# Colicin D C-terminal domain-containing protein from Nostocales: reading an antibody Fv interface one mutation at a time

The target is a colicin D C-terminal domain-containing protein from Nostocales, and the binder is an antibody Fv with a heavy chain (HC) and a light chain (LC). Every structure and every binding outcome below is computed, not measured in a lab.

Target sequence: MTIKYSNKQLLKKFKHAADFGLTGDFNPQRIPEWKNALEAHRISSETLEIMGTFRGRQVIHYFDPKTKLNAIYSEDKDFITAWKLSTQQIQQLETTGNLGGG

Starting Fv, HC and LC: VH: QVQLVQSGAEVKKPGSSVKVSCKASGGIFRVDSIGWVRQAPGQGLEWVGSVTPAFDTTNYARKFQGRVTITADKSSNIAYMELTSLRFEDTAVYYCARGGNSSPKKYNIGRKFVFDVWGQGTTVTVSS VL: QSALTQPPSASGSPGQSVTISCTGTYNEDGDGFLVSWYQQHAGKVPKLMIFEVSKRPSGVPDRFSGSKSGNTASLTVSGLQAEDEADYYCSSVIFKEGKLVFGGGTKLTVL

The predicted pose of the binder on its target:
Amino acid sequence: MTIKYSNKQLLKKFKHAADFGLTGDFNPQRIPEWKNALEAHRISSETLEIMGTFRGRQVIHYFDPKTKLNAIYSEDKDFITAWKLSTQQIQQLETTGNLGGG
Amino acid sequence: QVQLVQSGAEVKKPGSSVKVSCKASGGIFRVDSIGWVRQAPGQGLEWVGSVTPAFDTTNYARKFQGRVTITADKSSNIAYMELTSLRFEDTAVYYCARGGNSSPKKYNIGRKFVFDVWGQGTTVTVSS
Amino acid sequence: QSALTQPPSASGSPGQSVTISCTGTYNEDGDGFLVSWYQQHAGKVPKLMIFEVSKRPSGVPDRFSGSKSGNTASLTVSGLQAEDEADYYCSSVIFKEGKLVFGGGTKLTVL
């Protein structure tokens, strides 16, 4: 299964790119930069794979405990979202494997 | 190959504190948890709390909240349980136990509380 | 957050089957009721026998089996042998709180 980044989803979630070090305003030329940052995070030796849920949907969390960055992919390997987790979210992820906005 | 070796027996007075150590050898702390389970004489097993070093998280049973502190030193692979304001009913054998599957990259929440390796136990006796 | 209830004792003769129950009073769905079973011989440390309801660790004989129906889990010991005489504890995870609970234990006697 190959990891899939749709341009639509990358564009929708660019609001979180600053967490990954991509500061400044969005423009379409930055989509490859955002995708590359997400992929570098996902494959990092520091990143843990955690099976769980996001808003009740079965997902894989790619979580780095050092940076506190989490990137979420469907079971079919589609990119969903990513952001830097709060302390409360890290505890919830560690104890349950589940995250959700409600 | 994972072994958990605990510190020696302690005799304490009521109102004092005890700190028990648990050294892991032959394994890593990365995503495993270290749980603490006690057993009073003639009684059953009772979970005290756990630490998961990779996440810097702790969980305590409600009964011990406020009196217990569980920590881990990742560099030495030693976990500690400190229990304060000791009472006679805290007399027990205190076990440390490892949860998880020793994976360097995959964290399995379902295995966090599955204790497959146990320390030898540390007897704590509270008497006046 | 709910206590796990086990019978205080169970017994059987060599070669028979014995079932030990573990009943929880947790949420109505049963989704978080994942049970482990531990064996403890007198004076020894506990040993994991069953995890995730029915899975056996390497080295545990297949005459030890686990199952679940609703909020009741069962440990079945078939072909009972003298060395099976021990205390047996169930445990379950309260996933929403990230906490563990043990049952009160069952003393299994081989007659």
């Amino acid at each position: 299964m190959t990891i899939k980044y749709s341009n639509k989803q990358l564009l929708k979630k660019f609001k979180h790119a600053a967490d990954f070090g991509l500061t400044g305003d969005f423009n379409p030329q930055r989509i490859p930069e955002w995708k590359n940052a997400l992929e570098a995070h996902r494959i990092s030796s520091e990143t843990l794979e955690i099976m769980g849920t996001f808003r009740g949907r079965q997902v894989i969390h790619y979580f780095d405990p050092k940076t506190k960055l989490n990137a979420i992919y469907s079971e079919d390997k589609d990119f969903i979202t990513a952001w830097k987790l709060s302390t409360q979210q890290i505890q919830q992820l560690e104890t349950t494997g589940n995250l959700g906005g409600g | 190959q994972v072994q958990l070796v605990q510190s020696g027996a302690e005799v304490k007075k009521p109102g004092s504190s005890v700190k028990v150590s648990c050294k892991a050898s032959g394994g890593i702390f990365r995503v495993d948890s270290i749980g603490w389970v006690r057993q009073a004489p003639g009684q059953g097993l009772e979970w005290v709390g756990s630490v998961t070093p990779a996440f810097d998280t702790t969980n305590y049973a409600r009964k011990f909240q406020g009196r217990v502190t569980i920590t881990a030193d990742k560099s030495s692979n030693i976990a500690y349980m400190e229990l304060t304001s000791l009472r006679f009913e805290d007399t027990a054998v205190y076990y440390c136990a490892r949860g998880g599957n020793s994976s360097p990259k995959k964290y399995n929440i379902g295995r966090k509380f599955v204790f497959d390796v146990w320390g030898q136990g540390t007897t704590v006796t509270v008497s006046s | 957050q709910s206590a796990l209830t086990q019978p205080p004792s169970a017994s059987g003769s060599p070669g028979q089957s014995v079932t030990i129950s573990c009943t929880g009073t947790y949420n109505e769905d049963g989704d978080g009721f994942l049970v482990s079973w531990y064996q403890q011989h007198a004076g020894k440390v506990p040993k994991l026998m069953i995890f995730e309801v029915s899975k056996r660790p390497s080295g545990v004989p297949d005459r030890f089996s686990g199952s679940k129906s609703g909020n009741t889990a069962s440990l079945t010991v078939s072909g009972l042998q003298a060395e099976d005489e021990a205390d047996y504890y169930c445990s379950s995870v309260i996933f929403k709180e990230g906490k563990l609970v043990f049952g009160g234990g069952t003393k299994l006697t081989v007659l």

Numbering runs sequentially along each chain, so it won't match the usual antibody schemes.

In the starting model, HC does nearly all the work. CDR-H3 runs alongside the target strand containing L48, E49 and I50. The backbones of K105 and Y107 both hydrogen-bond with the backbone of target E49, and the K105 side chain hydrogen-bonds to the backbone of S44. The Y107 side chain rests against I50 and E94 and hydrogen-bonds to E94, while K106 lies against E49. Further along the loop, I109 meets T95 and T96, and K112 forms a salt bridge with E94.

From CDR-H2, F55 sits among L48, I50, F63 and E94, while T52 and T57 each hydrogen-bond to E94. CDR-H1 adds V31 against L48 and an R30 hydrogen bond to the backbone of E46. The target therefore presents a greasy patch with an acidic residue, E94, at its edge.

Each mutant below is compared with the parent sequence, meaning the best design so far. A mutant that ranks better becomes the new parent.

## 1. HC K112R

This mutation swaps one positively charged CDR-H3 side chain for another, and predicted affinity stays about the same. The parent sequence is unchanged.

K112 lies against target E94 and forms a salt bridge with it. R112 keeps the salt bridge but loses the broader packing. Elsewhere, V31 no longer reaches L48, T52 loses its hydrogen bond to E94, and F55 comes away from I50. The likely reason for the small net effect is that arginine preserves the positive charge facing an acidic residue.

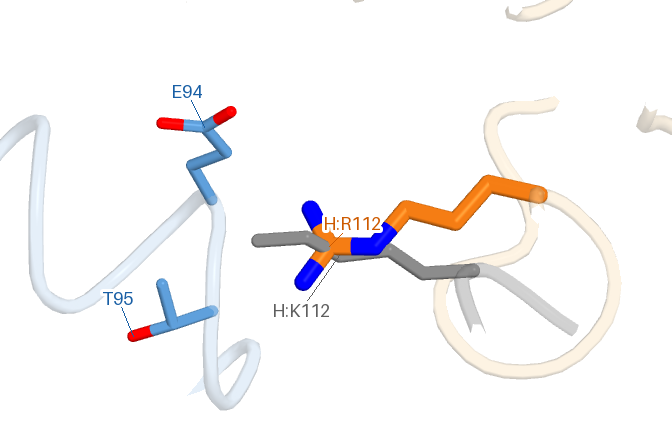
HC K112R beside target residues E94 and T95, with the old side chain in gray, the new one in orange and the target in blue. In every panel, a dashed line is a polar contact in that particular model; a bond that most other predictions lack is treated as absent in the text.

## 2. HC K112R with LC G98N

This mutant repeats the HC mutation and adds one in CDR-L3. Together they are computed to be favorable, a clear predicted gain, so both are carried into the new parent sequence.

R112 now makes only light contact with target E94 and T95, and no salt bridge is modelled. At LC position 98, both glycine and asparagine just graze T95. The same HC contacts disappear as in the previous mutant, so the contacts don't explain the gain. K112R alone was neutral, which suggests that G98N matters, at least in this combination. G98N was not tested by itself, however, so the credit can't be assigned firmly.

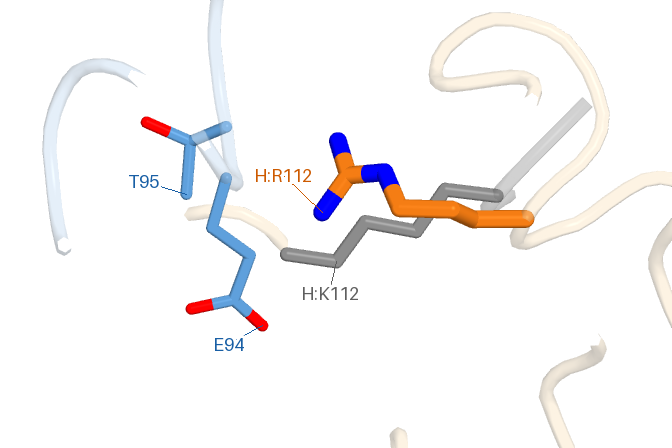
HC K112R, as modelled in the double mutant, beside target residues E94 and T95.

## 3. HC R112F

Here the arginine just introduced becomes phenylalanine, and the result is a large predicted loss. The parent sequence keeps R112.

In the parent, R112 sits at the edge of the interface, lightly touching target E94 and T95. With F112, the model no longer settles on a reliable placement, so there are no new contacts to interpret. A plausible reason is the lost positive charge: phenylalanine offers nothing to balance the negative charge of E94.

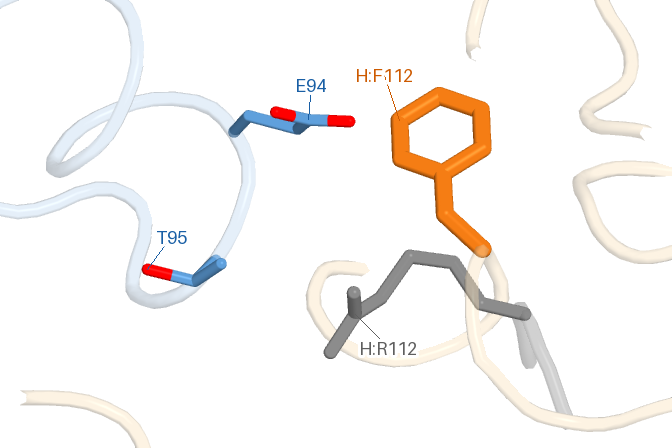
HC R112F beside target residues E94 and T95.

## 4. HC F55L

This CDR-H2 mutation replaces an aromatic side chain with a smaller aliphatic one. It is computed to be strongly unfavorable, and the parent sequence retains F55.

F55 is in the middle of the greasy patch, against target L48, F63 and I90, and it also touches E94. With L55, the predicted complex loses its dependable pose. Leucine is still hydrophobic, so greasiness alone doesn't seem to be enough. The inference is that this site needs the size of the aromatic ring.

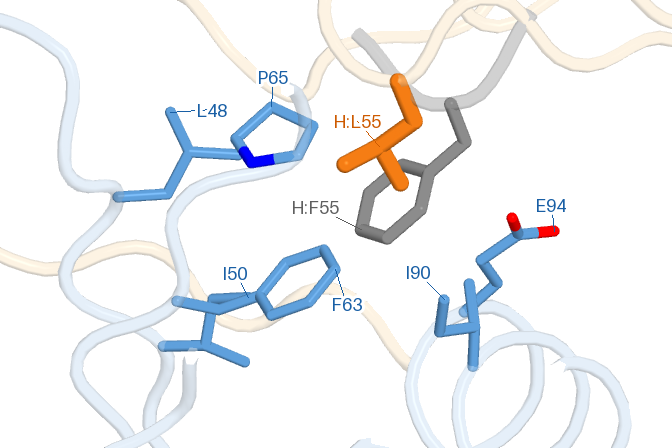
HC F55L among target residues L48, I50, F63, P65, I90 and E94.

## 5. HC T57D

This mutation puts an acidic side chain at the end of CDR-H2. Predicted affinity decreases sharply, and T57 stays in the parent sequence.

T57 is small and polar. It hydrogen-bonds to target E94 and rests against it. Aspartate is also fairly small and polar, but it carries a negative charge, and the model can't place this mutant with confidence. Repulsion between D57 and the like-charged E94 is the probable cause.

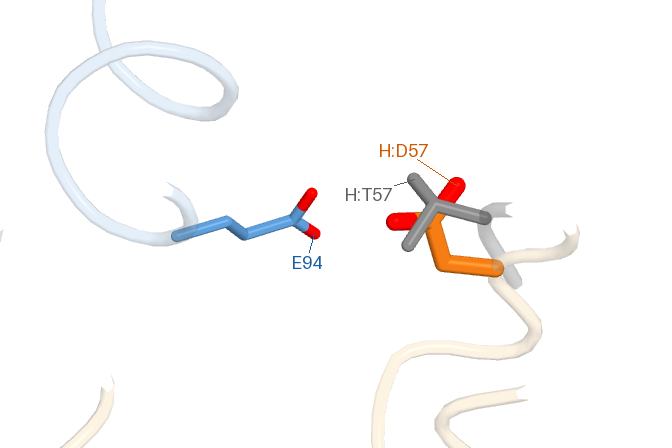
HC T57D beside target residue E94.

## 6. HC Y107F with HC R112E

Two CDR-H3 positions change here: tyrosine loses its hydroxyl, and arginine becomes glutamate. The pair is computed to be unfavorable, and neither mutation is kept.

F107 holds on to the backbone pairing with target E49 and still lies against I50 and E94. What disappears is the side-chain hydrogen bond to the backbone of E94, since phenylalanine has no hydroxyl. E112 has no steady contact with the target, and it brings a negative charge close to E94. New contacts from V31 to L48 and from I109 to G97 don't make up the difference. Either mutation could be responsible, and this mutant can't separate them.

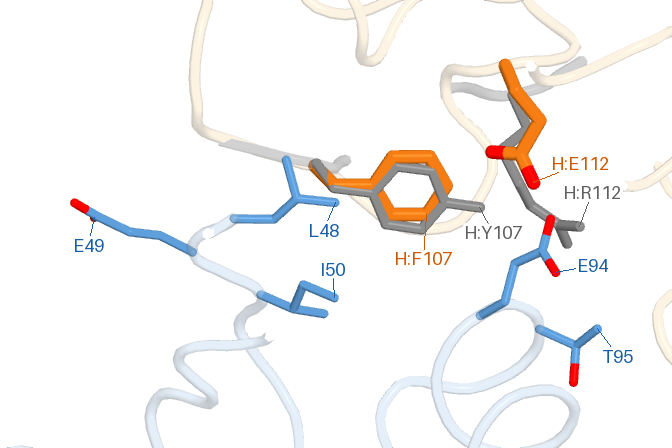
HC Y107F and R112E near target residues L48, E49, I50, E94 and T95.

## 7. HC Y107R

This mutation replaces the same tyrosine with a long, charged side chain. It gives a large predicted loss, so Y107 remains in the parent sequence.

Y107 does several jobs at once: it pairs with target E49 through its backbone, covers I50, and hydrogen-bonds to the backbone of E94. With R107, no trustworthy binding pose emerges. Arginine could in principle be drawn to E94, so charge matching evidently isn't sufficient here. The loss more likely reflects a missing aromatic ring against I50.

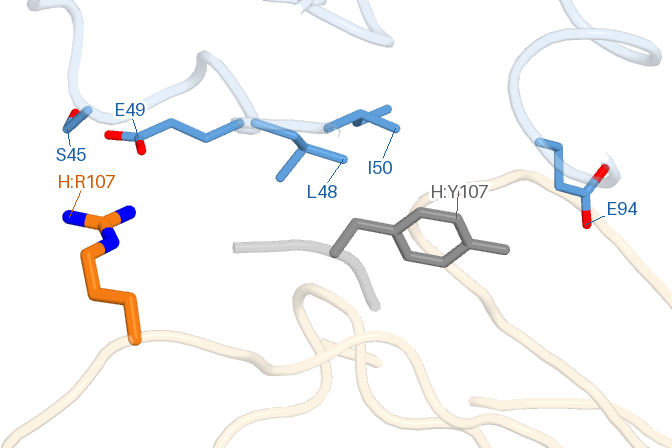
HC Y107R laid onto the earlier design's pose, near target residues S45, L48, E49, I50 and E94.

## 8. HC K106N

This CDR-H3 mutation trades a long, positive side chain for a short, neutral one. The mutant is computed to be strongly unfavorable, and the parent sequence keeps K106.

K106 lies along target E49, whereas N106 only grazes it. The neighboring contacts rearrange as well. P104 takes over a backbone hydrogen bond with E49 and meets L48, while K105 loses both its backbone bond to E49 and its side-chain bond to the backbone of S44. Y107 also loses its hydrogen bond to the backbone of E94. The simplest inference is that asparagine lacks the length and positive charge that suit the acidic E49.

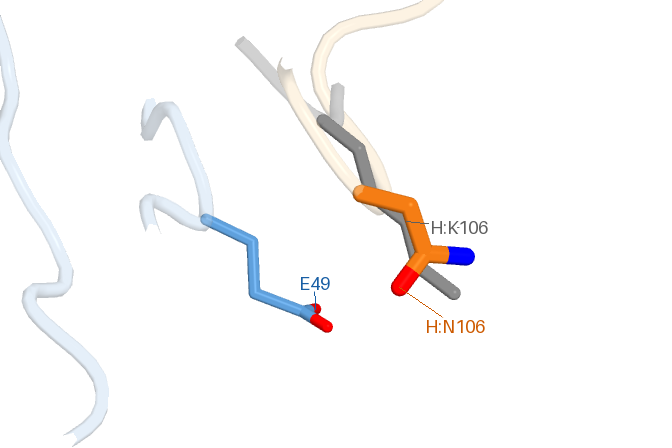
HC K106N beside target residue E49.

## 9. HC T52G with HC K105D

This mutant removes a side chain in CDR-H2 and reverses a charge in CDR-H3. Predicted affinity falls by a large margin, and both positions revert to the parent residues.

T52 makes only slight contact with target E94 in the parent. K105 is more involved, with a side-chain hydrogen bond to the backbone of S44 and a backbone hydrogen bond with E49. Neither G52 nor D105 can be placed reliably. Aspartate is shorter than lysine and oppositely charged, so it is a poor stand-in, but the two mutations came together and their effects can't be divided.

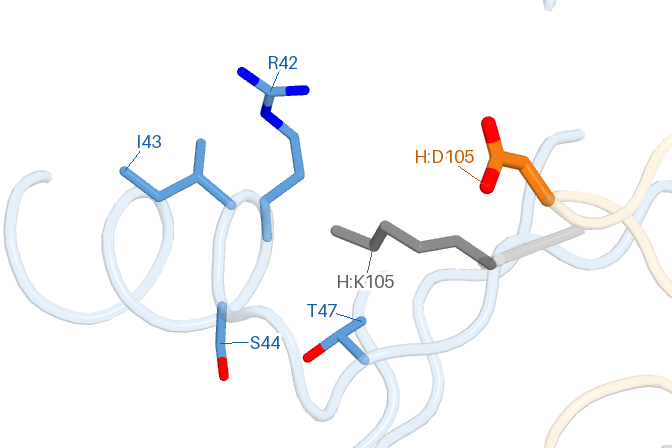
HC K105D laid onto the earlier design's pose, near target residues R42, I43, S44 and T47.

## 10. HC Y107H with HC R112K

Here tyrosine becomes histidine, and position 112 returns to the lysine of the starting design. The combination shows a large predicted loss and is not carried forward.

On contacts alone, this is surprising. H107 keeps the backbone pairing with target E49, the contact with I50 and the side-chain hydrogen bond to the backbone of E94, losing only its packing against E94. K112 regains its salt bridge with E94, T52 recovers its hydrogen bond to the same residue, and V31 reaches L48 again. The contacts therefore don't explain the size of the drop. Histidine's smaller ring may fill the site less well, but the blame can't be split between the two mutations.

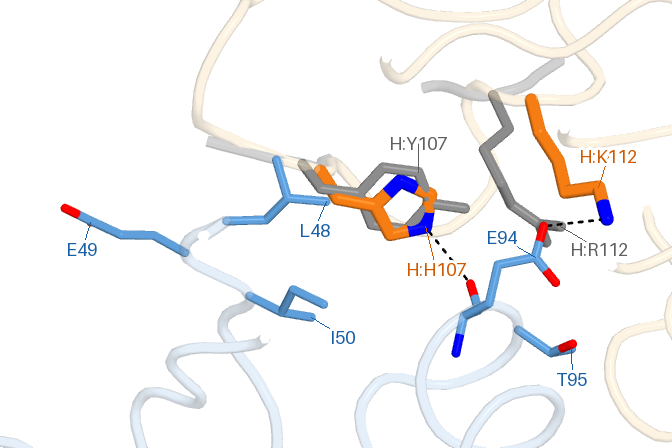
HC Y107H and R112K near target residues L48, E49, I50, E94 and T95.

## 11. HC Y107V

This mutation tests a compact aliphatic side chain in place of the tyrosine. It is computed to be unfavorable, though less severely than Y107R, and the parent sequence stands.

V107 keeps the backbone pairing with target E49 and the contact with I50, and adds one with L48. It loses both its packing against E94 and the side-chain hydrogen bond to the backbone of E94. Nearby residues partly compensate: R112 now hydrogen-bonds to that same backbone, and I109 moves against E94. F55 gives up I90 for I50. The likely shortfall is that valine has neither the ring nor the hydroxyl of tyrosine.

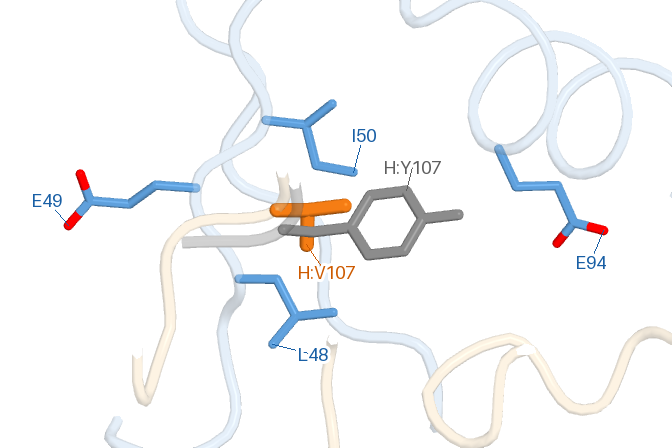
HC Y107V near target residues L48, E49, I50 and E94.

## 12. HC K105L

This mutant changes K105 alone, to a hydrophobic residue. The outcome is a large predicted loss, and lysine stays in the parent sequence.

The contacts give a fairly clean comparison. L105 still makes its backbone hydrogen bond with target E49, so the strand-like pairing survives. The side-chain hydrogen bond to the backbone of S44 is gone, and a leucine side chain can't form one. That missing bond is the most likely reason for the drop. It also shows that position 105 is sensitive in its own right, although the effect of T52G remains unknown.

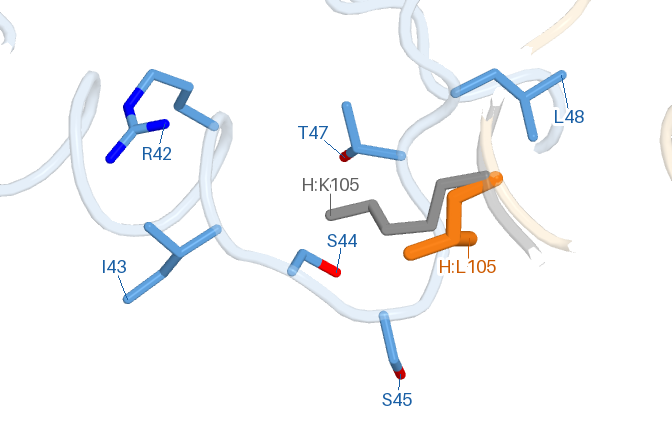
HC K105L near target residues R42, I43, S44, S45, T47 and L48.

## 13. HC F55T

This mutation puts a small, polar side chain at the center of CDR-H2's contact with the target. It is computed to be strongly unfavorable, and F55 is retained.

The parent phenylalanine touches L48, F63, I90 and E94 on the target. T55 gives no reliable pose. Threonine is both smaller and more polar than phenylalanine, so it is poorly suited to cover this hydrophobic patch. That fits the result for leucine, which kept the greasiness but not the aromatic bulk.

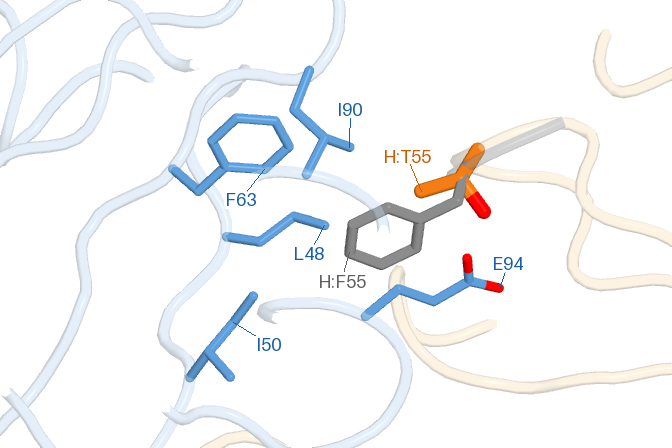
HC F55T laid onto the earlier design's pose, among target residues L48, I50, F63, I90 and E94.

## 14. HC F55L with HC I109N

This mutant brings back leucine at position 55 and adds a polar residue in CDR-H3. Predicted affinity drops heavily, and the parent sequence is unchanged.

In the parent, I109 lies against target I50, T95 and T96, while F55 covers the patch around L48, F63 and I90. Neither replacement can be placed with confidence. F55L alone already gave a large loss, so it may account for this one. Asparagine is a doubtful match for I50 because it is polar, but its separate effect can't be read from this pair.

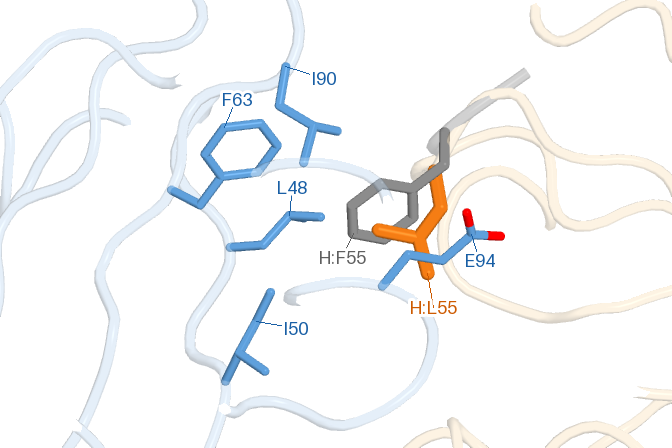
HC F55L laid onto the earlier design's pose, among target residues L48, I50, F63, I90 and E94.

## 15. HC F55P with HC T57I

Both mutations are in CDR-H2: proline replaces the phenylalanine, and isoleucine replaces the threonine. The pair is computed to be strongly unfavorable, and neither is adopted.

The parent residues contribute different things, F55 its aromatic contact with the greasy patch and T57 a hydrogen bond to target E94. The mutant has no dependable pose. Proline is much smaller than phenylalanine, and isoleucine can't make a side-chain hydrogen bond, so either change could hurt. The data don't say which matters more.

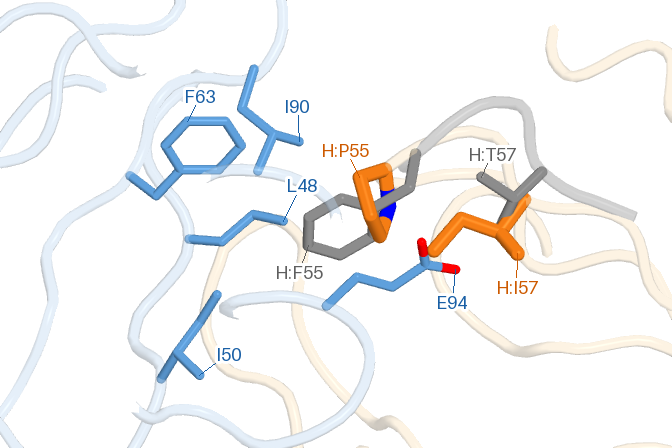
HC F55P and T57I laid onto the earlier design's pose, among target residues L48, I50, F63, I90 and E94.

## 16. HC I109P

This single CDR-H3 mutation replaces isoleucine with proline. Predicted affinity increases clearly, so P109 enters the new parent sequence.

I109 touches target I50, T95 and T96. P109 keeps all three contacts and adds E94, while the neighboring R112 now rests against T95. Proline is nonpolar, like isoleucine, but more rigid. A reasonable inference is that it preserves the hydrophobic contact while helping to hold the loop in a suitable shape.

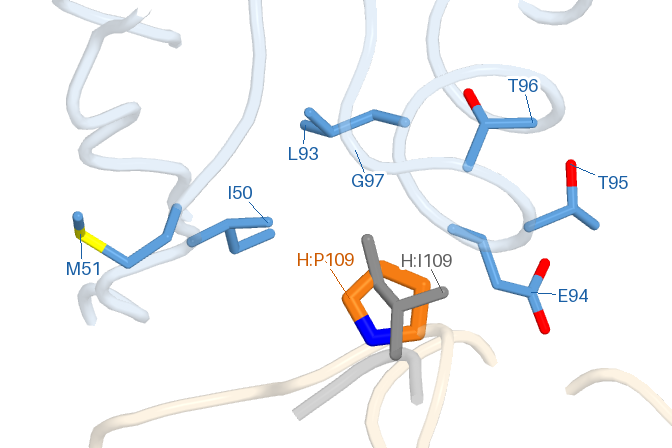
HC I109P near target residues I50, M51, L93, E94, T95, T96 and G97.

## 17. LC G32L

This CDR-L1 mutation exchanges glycine for a bulky hydrophobic residue. It is computed to be neutral, with predicted affinity about the same, so the parent sequence keeps G32.

Neither G32 nor L32 has a steady contact with the target. The one recorded difference is elsewhere in LC, where F95 comes to rest against target T96. A position this far from the contact surface would be expected to have little direct influence.

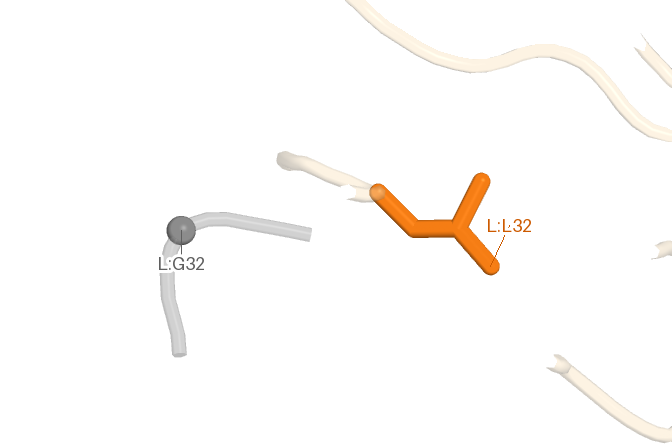
LC G32L, with the old binder laid onto the new pose and no target residue close enough to be drawn.

## The final design

The best design overall is the parent sequence that came out of the I109P mutant. It carries HC K112R, HC I109P and LC G98N, and its predicted affinity is far better than that of the starting Fv.

Final Fv, HC and LC: VH: QVQLVQSGAEVKKPGSSVKVSCKASGGIFRVDSIGWVRQAPGQGLEWVGSVTPAFDTTNYARKFQGRVTITADKSSNIAYMELTSLRFEDTAVYYCARGGNSSPKKYNPGRRFVFDVWGQGTTVTVSS VL: QSALTQPPSASGSPGQSVTISCTGTYNEDGDGFLVSWYQQHAGKVPKLMIFEVSKRPSGVPDRFSGSKSGNTASLTVSGLQAEDEADYYCSSVIFKENKLVFGGGTKLTVL

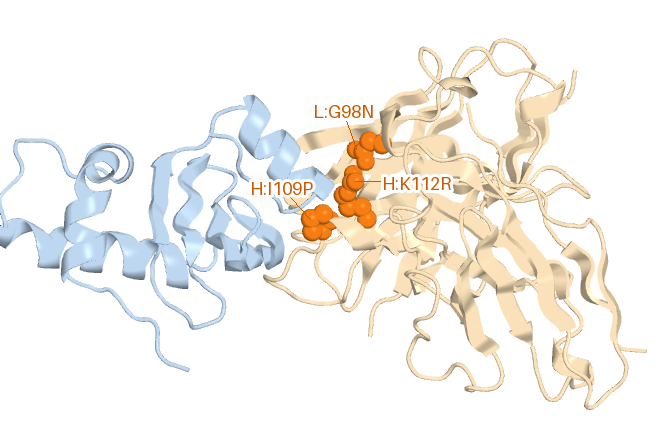
The whole final complex, with the target in pale blue, the binder in pale orange, and the side chains that differ from the start as orange spheres.

## What this target wants from a binder

The predictions favor a binder that covers the hydrophobic patch while respecting the acidic residues beside it. At HC 55, they favor phenylalanine against target L48, F63 and I90. Leucine and threonine each fail alone, and proline fails alongside T57I. At HC 57, a small, uncharged polar residue suits E94. Aspartate is clearly disfavored, while isoleucine was tried only together with F55P.

In CDR-H3, the predictions favor lysine at 105, where the side chain reaches the backbone of S44, and lysine at 106, beside E49. Tyrosine is the best choice tested at 107, combining an aromatic surface with a hydrogen bond to the backbone of E94. Arginine and valine are worse on their own, while phenylalanine and histidine were tested only in pairs. At 109, a nonpolar residue fits, with proline preferred over isoleucine. The case against asparagine there is confounded by F55L.

At HC 112, near E94, a positive charge looks sensible. Lysine and arginine were about equal in the starting design, and phenylalanine is strongly disfavored. Glutamate and the later return to lysine both came with changes at 107, so those results are less certain. LC N98 belongs to a favorable pair, but its own contribution remains unproven.

What the predictions advise against is shrinking the aromatic residue at 55, adding negative charge near E94, or removing the lysines at 105 and 106. They also carry a caution: the Y107H and R112K mutant recovered several contacts and still ranked far worse, so a longer list of contacts is not by itself a sign of a better design.